# Design review: a minibinder against D,D-heptose 1,7-bisphosphate phosphatase

The target was D,D-heptose 1,7-bisphosphate phosphatase from Bacillota, an enzyme that removes a phosphate from a seven-carbon sugar. The site was a largely acidic surface of helices and strands, bordered by a loop bearing histidine, cysteine and tyrosine side chains.

Target sequence: MNKAVFLDRDGVINEVKSNRVKFVNRKEDLYFLEGVAEAIKKLNEAGFHIFVVTNQGGVGLGYMTEETLEDIHQHMARELAKEGANITEIMACTHSPHENCYCRKPGSQMLLDLIDDYDVDIMKSYLVGDREPDIEAGNAVGIKSLMVVNTHPEAYKCFKNLSEAVEWILEDEKA

Starting design, a 64-residue minibinder: VSVPRDKYSTPEGLRRYIETARGLRSMLSRLERYYSREELERMSIDELVDAAVAYFERRRARRR

Structure prediction before any mutation:
């Protein structure tokens, strides 16, 4: 069985609602948060598979196409790989937030799909998100769900950023 | 770290998976990106397997 870290994209990997980017609607809008590539690289070196699990309702709302989202995600993965940080897969829900779809977080279906696809050991794995739907989705599958930037009473632990969450993960897995 | 093998590589494997309650829900969730719920509800098991094969072909193309 494989150990993994499931990451939200927006607010964990890349900037949103910042001075230089409001939302990522094209690859040129993608700005990595400080320390993200190194954090992912450290997880790779410790034997974790990295999955990105993201709600991208902008596709269903008509703000970008499926092809544009794919281009953004290929660009993101390639830029991280240049830094030695490897993503195993990116899974996105592209339905409008106004639809009653199967996949959108706080529903856990995208997590369950990746766990099944890659034979993931939930007990050796972690989720990192910055919003309540991330924590809810992770808790529903029984994964240690960590929050960054914000705090939440249902989060297993809270940290300032991905780098700090990763330092804790690397220590916790040795226990 | 090696990339895990894609375990849904054959139509036969996909059929066995879809024939479970968990596998069916999983495939409906993934296929809803490309089909309406009403279209999916009308599909036979053979049609669902064909759609699932196409889904995983698109997914492999994304990972290249």
């Amino acid at each position: 069985m494989n150990k993994a870290v499931f990451l939200d994209r927006d607010g964990v990997i890349n900037e949103v609602k910042s001075n230089r980017v409001k939302f990522v609607n094209r690859k040129e809008d993608l700005y990595f948060l400080e320390g993200v590539a190194e954090a992912i690289k450290k997880l790779n070196e410790a034997g974790f598979h990295i999955f990105v699990v993201t709600n991208q309702g902008g596709v269903g709302l008509g703000y970008m196409t499926e092809e544009t989202l794919e281009d953004i995600h290929q660009h993101m993965a390639r830029e991280l790989a240049k830094e030695g940080a490897n993503i195993t897969e990116i899974m996105a829900c592209t339905h409008s937030p106004h639809e009653n779809c199967y996949c959108r977080k706080p529903g856990s279906q995208m997590l369950l799909d990746l766990i099944d696809d890659y034979d993931v050991d939930i007990m050796k794995s972690y989720l990192v998100g910055d919003r309540e739907p991330d924590i809810e989705a992770g808790n529903a599958v029984g994964i240690k769900s960590l929050m960054v930037v914000n705090t939440h009473p249902e989060a297993y632990k809270c940290f300032k950023n991905l780098s700090e969450a990763v330092e804790w993960i690397l220590e916790d897995e040795k226990a | 770290v090696s990339v895990p093998r894609d375990k849904y590589s054959t139509p036969e494997g996909l059929r066995r998976y879809i024939e479970t309650a968990r596998g069916l829900r999983s495939m409906l969730s993934r296929l809803e990106r490309y089909y309406s719920r009403e279209e999916l509800e009308r599909m036979s098991i053979d049609e669902l397997v064909d759609a699932a094969v196409a889904y995983f072909e698109r997914r492999r193309a994304r990972r290249r």

All structures came from modelling, and their effects on binding were computed rather than measured.

In the starting model, binder helix 2 ran from target D116 and D113 to target Y102 and E66. Binder helix 3 reached the target's Y102 loop, and helix 4 faced target E70, E89 and D117. Each variant was made from the best design so far, called the baseline, and compared with it. Residues numbered up to 64 in this review belong to the binder, and higher numbers to the target.

## The Y102 loop and the surrounding salt bridges

The first variant combined R33I with R37K, and predicted binding was essentially unchanged, so the baseline stayed. On helix 2, R33 had formed a salt bridge with target E66, and isoleucine still touched that residue without the charge. On helix 3, lysine preserved both roles of R37, hydrogen bonding to the backbone of target N100 and resting against Y102. The E66 salt bridge therefore seemed dispensable, unless the two changes offset each other.

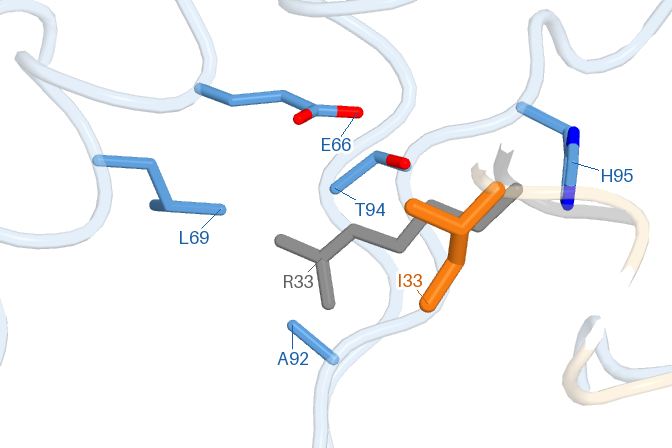
R33I is shown near target E66, T94 and H95, with the old side chain in gray, the new one in orange and target residues in blue. Here and below, any dashes link polar atoms that lie close in one sampled model; the description keeps to bonds found in a majority of the models.

R22H with R62N gave a predicted loss. R22 on helix 2 had been paired with target D116, and R62 on helix 4 with target E70. The variant could not be placed reliably on the target. Both replacements were shorter and largely uncharged, so lost attraction to the acidic surface was a plausible cause, though neither change was tested alone.

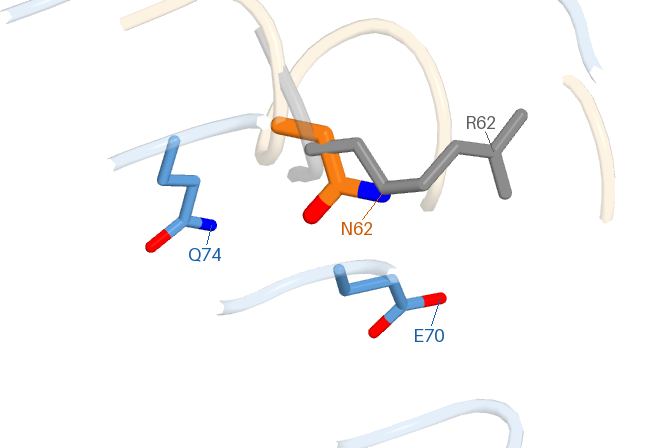
R62N is shown with target E70 and Q74.

A predicted loss also followed E32M with A61N. E32 on helix 2 had lain against target H95, C101 and Y102 and hydrogen bonded to the Y102 backbone, while A61 on helix 4 had no lasting contact. Modelling gave no dependable complex. Methionine would be a poor substitute in that hydrogen bond, and asparagine suits a helix less well than alanine, so either could have contributed.

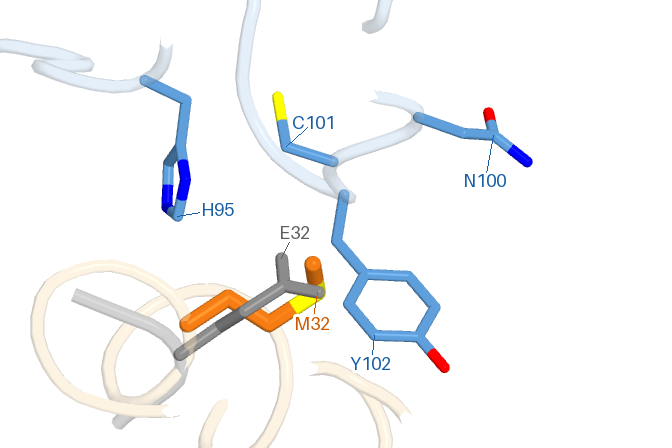
E32M is shown beside target H95, N100, C101 and Y102.

Combining S29D and R62V led to a predicted loss. S29 on helix 2 had nestled against target Y102 and Q109, and R62 had supplied the salt bridge to E70. The new binding arrangement was uncertain. Adding a negative charge while removing a positive one probably made the binder a poorer match for an acidic site.

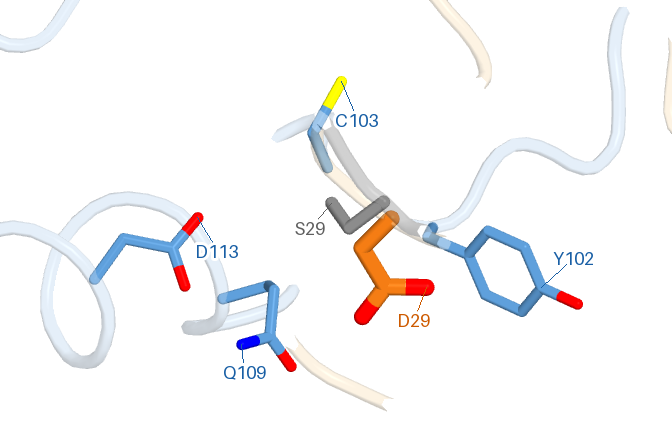
S29D is shown near target Y102, Q109 and D113, with the variant overlaid on the earlier design's pose.

## The E89 strand and the middle of helix 2

R63L, made alone, produced a predicted gain and became the baseline. Near the end of helix 4, R63 had both touched target E89 and formed a salt bridge with it. Leucine kept the contact and gave up the charge pairing. Since binder R59 also paired with E89, a further charge there may have added little, whereas leucine favors a helix and can lie against the aliphatic part of a glutamate.

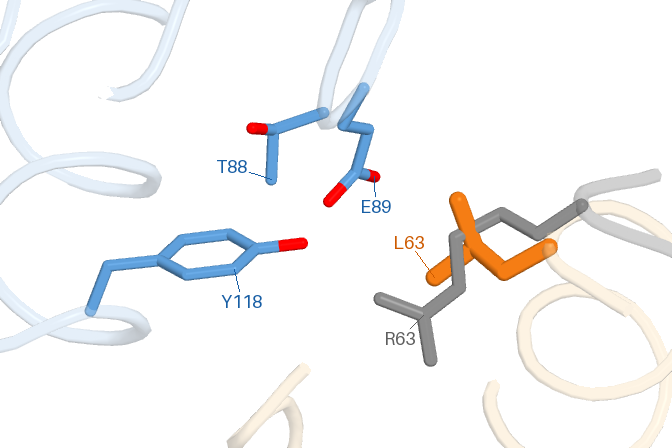
R63L is shown with target T88, E89 and Y118.

R25E together with R59Y brought a large predicted loss. In the baseline, R25 on helix 2 leaned on target Y102, and R59 on helix 4 formed salt bridges to both E89 and D117. No trustworthy placement emerged for the variant. Tyrosine could not replace those ionic links, and glutamate reversed a charge near an acidic surface, but their shares of the loss could not be separated.

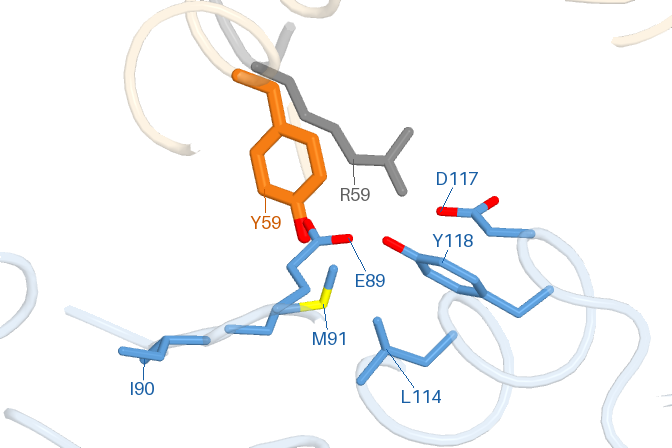
R59Y is shown near target E89, D117 and Y118, with the variant overlaid on the earlier design's pose.

For S29D on its own, the predicted loss was large. Serine had fitted against target Y102 and Q109, and with aspartate the model no longer settled on a binding arrangement. The larger, charged group may have been costly to bury there, or repelled by nearby target D113. This made S29D a sufficient suspect in the earlier pairing with R62V, although that variant had a different baseline.

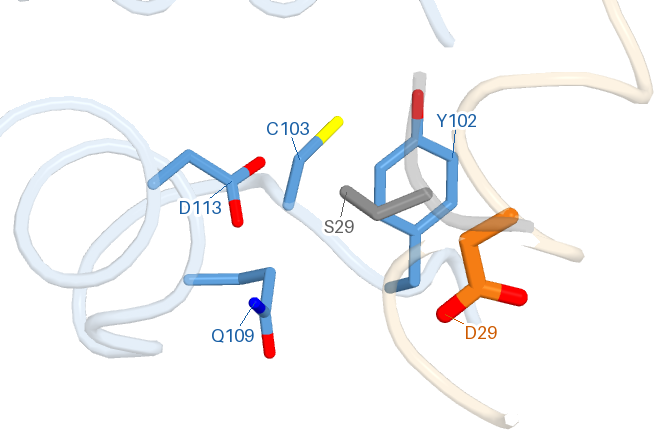
S29D is shown among target Y102, C103, Q109 and D113.

## Acidic contacts and loop contacts across helices 2 to 4

The variant carrying R33Q and R62W showed a large predicted loss. R33 had been paired with target E66, and in this baseline R62 was paired with target E89. The new contacts could not be read with confidence. Because losing the charge at position 33 had been tolerated earlier, the bulky tryptophan or the removal of both charges seemed a likelier cause than the missing E66 salt bridge alone.

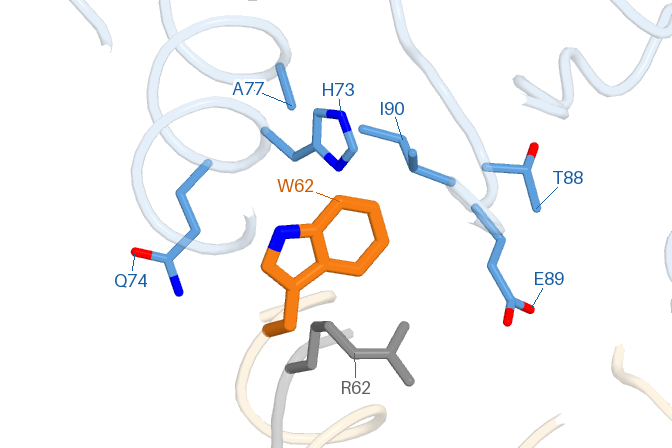
R62W is shown near target H73, Q74 and E89.

S26P with L63M likewise caused a large predicted loss. S26 had hydrogen bonded to target D113 from within helix 2, and L63 had rested against target E89. The complex was too uncertain to interpret. Proline removed the hydroxyl and would tend to distort the middle of a helix, making it the more probable cause, though methionine was not tested separately.

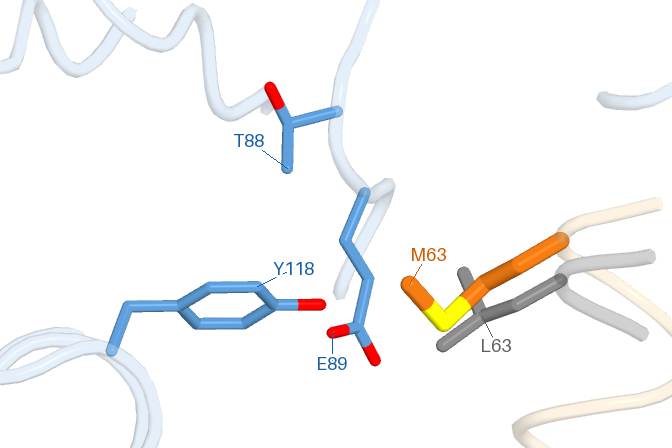
L63M is shown with target T88, E89 and Y118.

L28I and R37N together resulted in a predicted loss. Isoleucine on helix 2 kept the contact that leucine had made with target Y102. Asparagine, however, retained neither the hydrogen bond from R37 to the target's N100 backbone nor its contact with Y102. Elsewhere, binder R25 picked up a contact with target Q109. Since lysine had preserved both interactions at position 37, asparagine was probably too short to reach the loop.

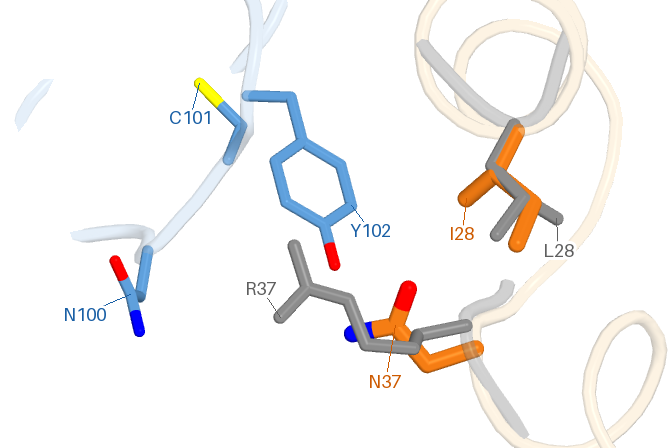
R37N and L28I are shown beside target N100, C101 and Y102.

A large predicted loss came from R33Y paired with L63I. The changes replaced the arginine paired with target E66 and the leucine lying against target E89, and they left the binder without a well-defined position. One introduced a rigid ring and the other a beta-branched side chain less suited to a helix, so this variant alone could not assign the cause.

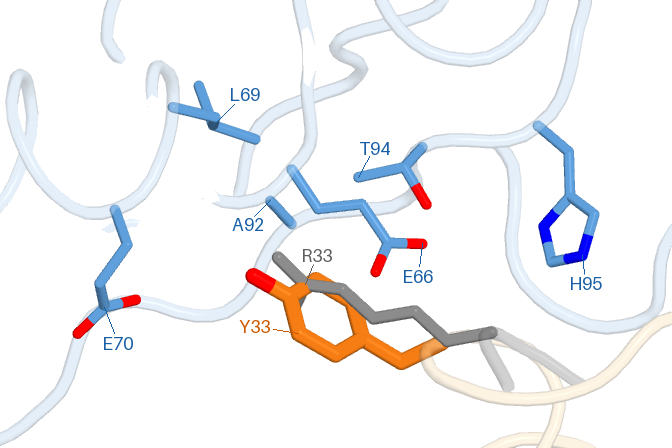
R33Y is shown near target E66, E70 and T94.

R33Y by itself gave a predicted loss, smaller than that of the pair. Tyrosine gave up the salt bridge but touched target E66 and T94 and hydrogen bonded to E70, while binder R25 moved from target Y102 to Q109. As isoleucine had been tolerated at position 33, the ring's bulk and the accompanying rearrangement may have mattered more than charge. The comparison also suggested that L63I had added to the loss, at least alongside Y33.

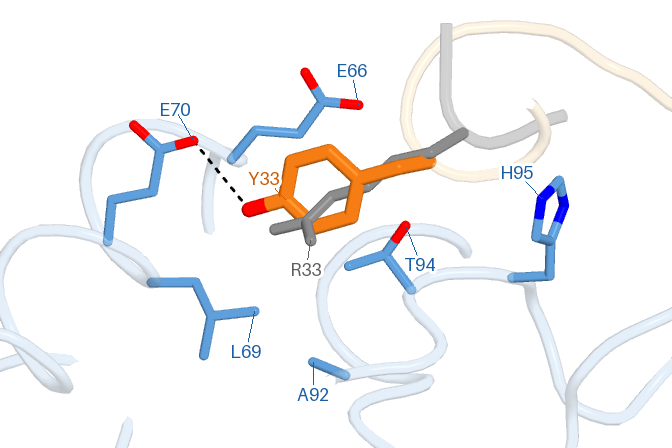
R33Y is shown with target E66, L69, E70, T94 and H95.

## The D116 edge and Q109

V1T with Y17W yielded a predicted gain, and both changes were carried forward. Position 1, in the N-terminal loop, had no persistent target contact before or after. On helix 1, Y17 had hydrogen bonded to target D116, whereas tryptophan lay against that residue. The broader ring may have covered this edge better, leaving binder R22 to satisfy the charge on D116, but a contribution from V1T could not be excluded.

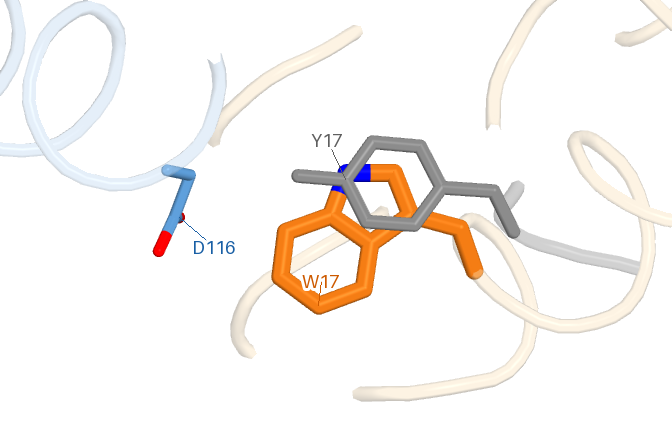
Y17W is shown beside target D116.

The single change R25S led to a large predicted loss. In this baseline R25 lay against target Q109, which serine only grazed. A new contact between binder R62 and target E70 did not compensate. Position 25 appeared to need arginine's reach, and perhaps also its positive charge near the acidic surface, a reading consistent with the earlier variant containing R25E.

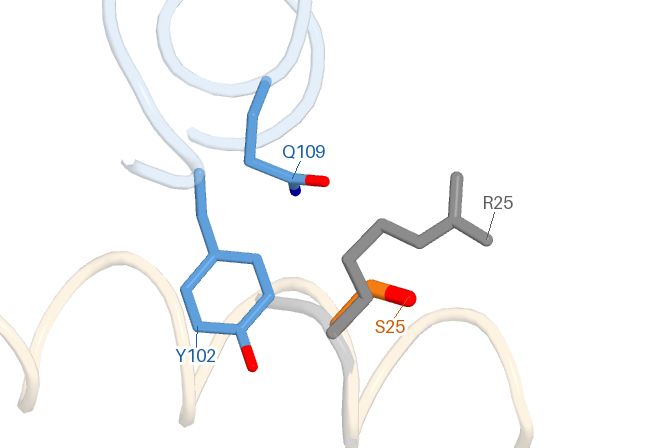
R25S is shown with target Y102 and Q109.

## The flanks at E70 and E99

With R62D, the predicted loss was again large. R62 had only brushed target E70 and E89 in this baseline, but aspartate put a negative charge close to E70. Binder R33 gained a salt bridge to E70, and binder P4 lost its contact with target Y118. Repulsion was the likely explanation, suggesting that even a lightly engaged position was sensitive to charge.

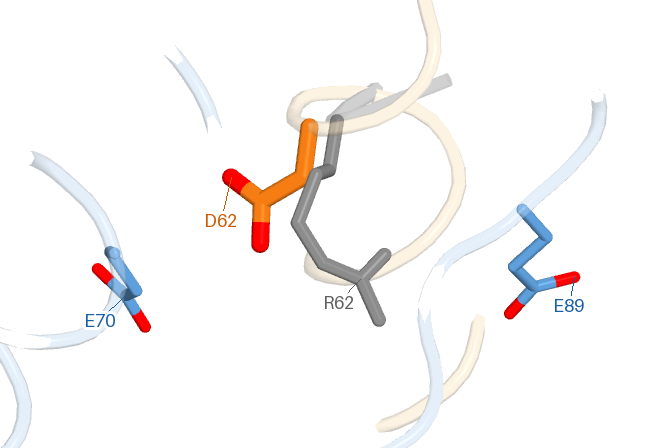
R62D is shown with target E70 and E89.

A21P combined with E32H gave a predicted gain and became the baseline. Position 21 made no stable target contact as either residue. Histidine kept the contacts of E32 with target H95, C101 and Y102, and exchanged the hydrogen bond to the Y102 backbone for one to E99. Binder R25 gained a hydrogen bond to target Q109, and R37 gained contact with N100 and a hydrogen bond to Y102. Meanwhile, binder P4 left target Y118, and R5 lost its backbone hydrogen bond with the backbone of D117.

Replacing a negative charge near E99 with a hydrogen-bonding ring plausibly improved the fit to the loop. Proline may also have helped, since it sat near the start of helix 2, where it is more easily accommodated than at position 26. Neither change was isolated.

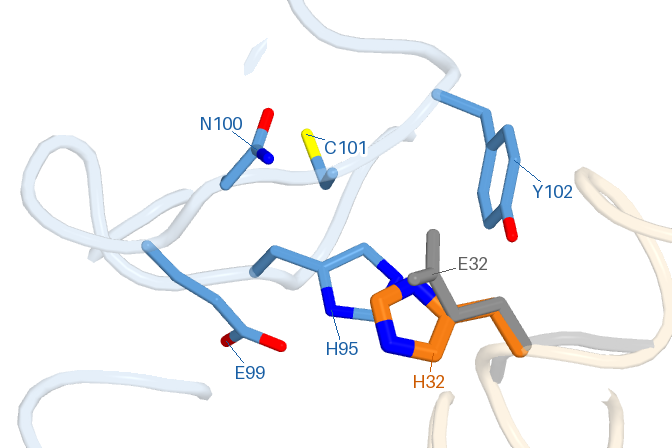
E32H is shown among target H95, E99, C101 and Y102.

## The whole interface

This variant was the best design overall. It carried V1T, Y17W, A21P, E32H and R63L, and showed a large predicted gain over the start, with a confidently modelled interface.

Final sequence: TSVPRDKYSTPEGLRRWIETPRGLRSMLSRLHRYYSREELERMSIDELVDAAVAYFERRRARLR

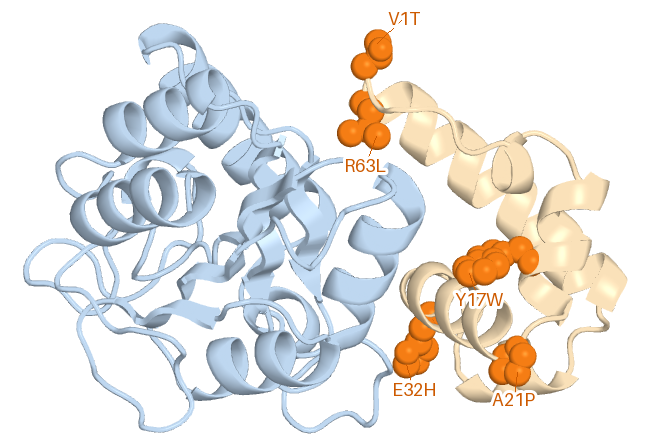
The whole final complex is shown with the target in pale blue, the binder in pale orange and the side chains that differ from the start as orange spheres.

The predictions favored a binder that met this acidic site with long, positive side chains. Binder R22 paired with target D116, R30 with D113 and D117, R33 with E66, R59 with E89 and D117, and R62 with E89, although R30 was never varied and the charge at position 33 seemed negotiable. Reach appeared important at position 25, for target Q109, and at position 37, where arginine or lysine could engage N100 and Y102.

Between those charges, the favored design kept small serines at positions 26 and 29 and an aliphatic side chain at 28 against target Y102. Leucine was preferred to arginine at 63. Tryptophan at 17 against target D116 and histidine at 32 beside E99 were also favored, each as part of a paired change.

The predictions argued most clearly against aspartate at binder position 29 or 62, a short side chain at 25 and tyrosine at 33. With less certainty, because the changes came in pairs, they also disfavored proline in the middle of helix 2, a short residue at 37, isoleucine at 63 and the removal of R22 or R59.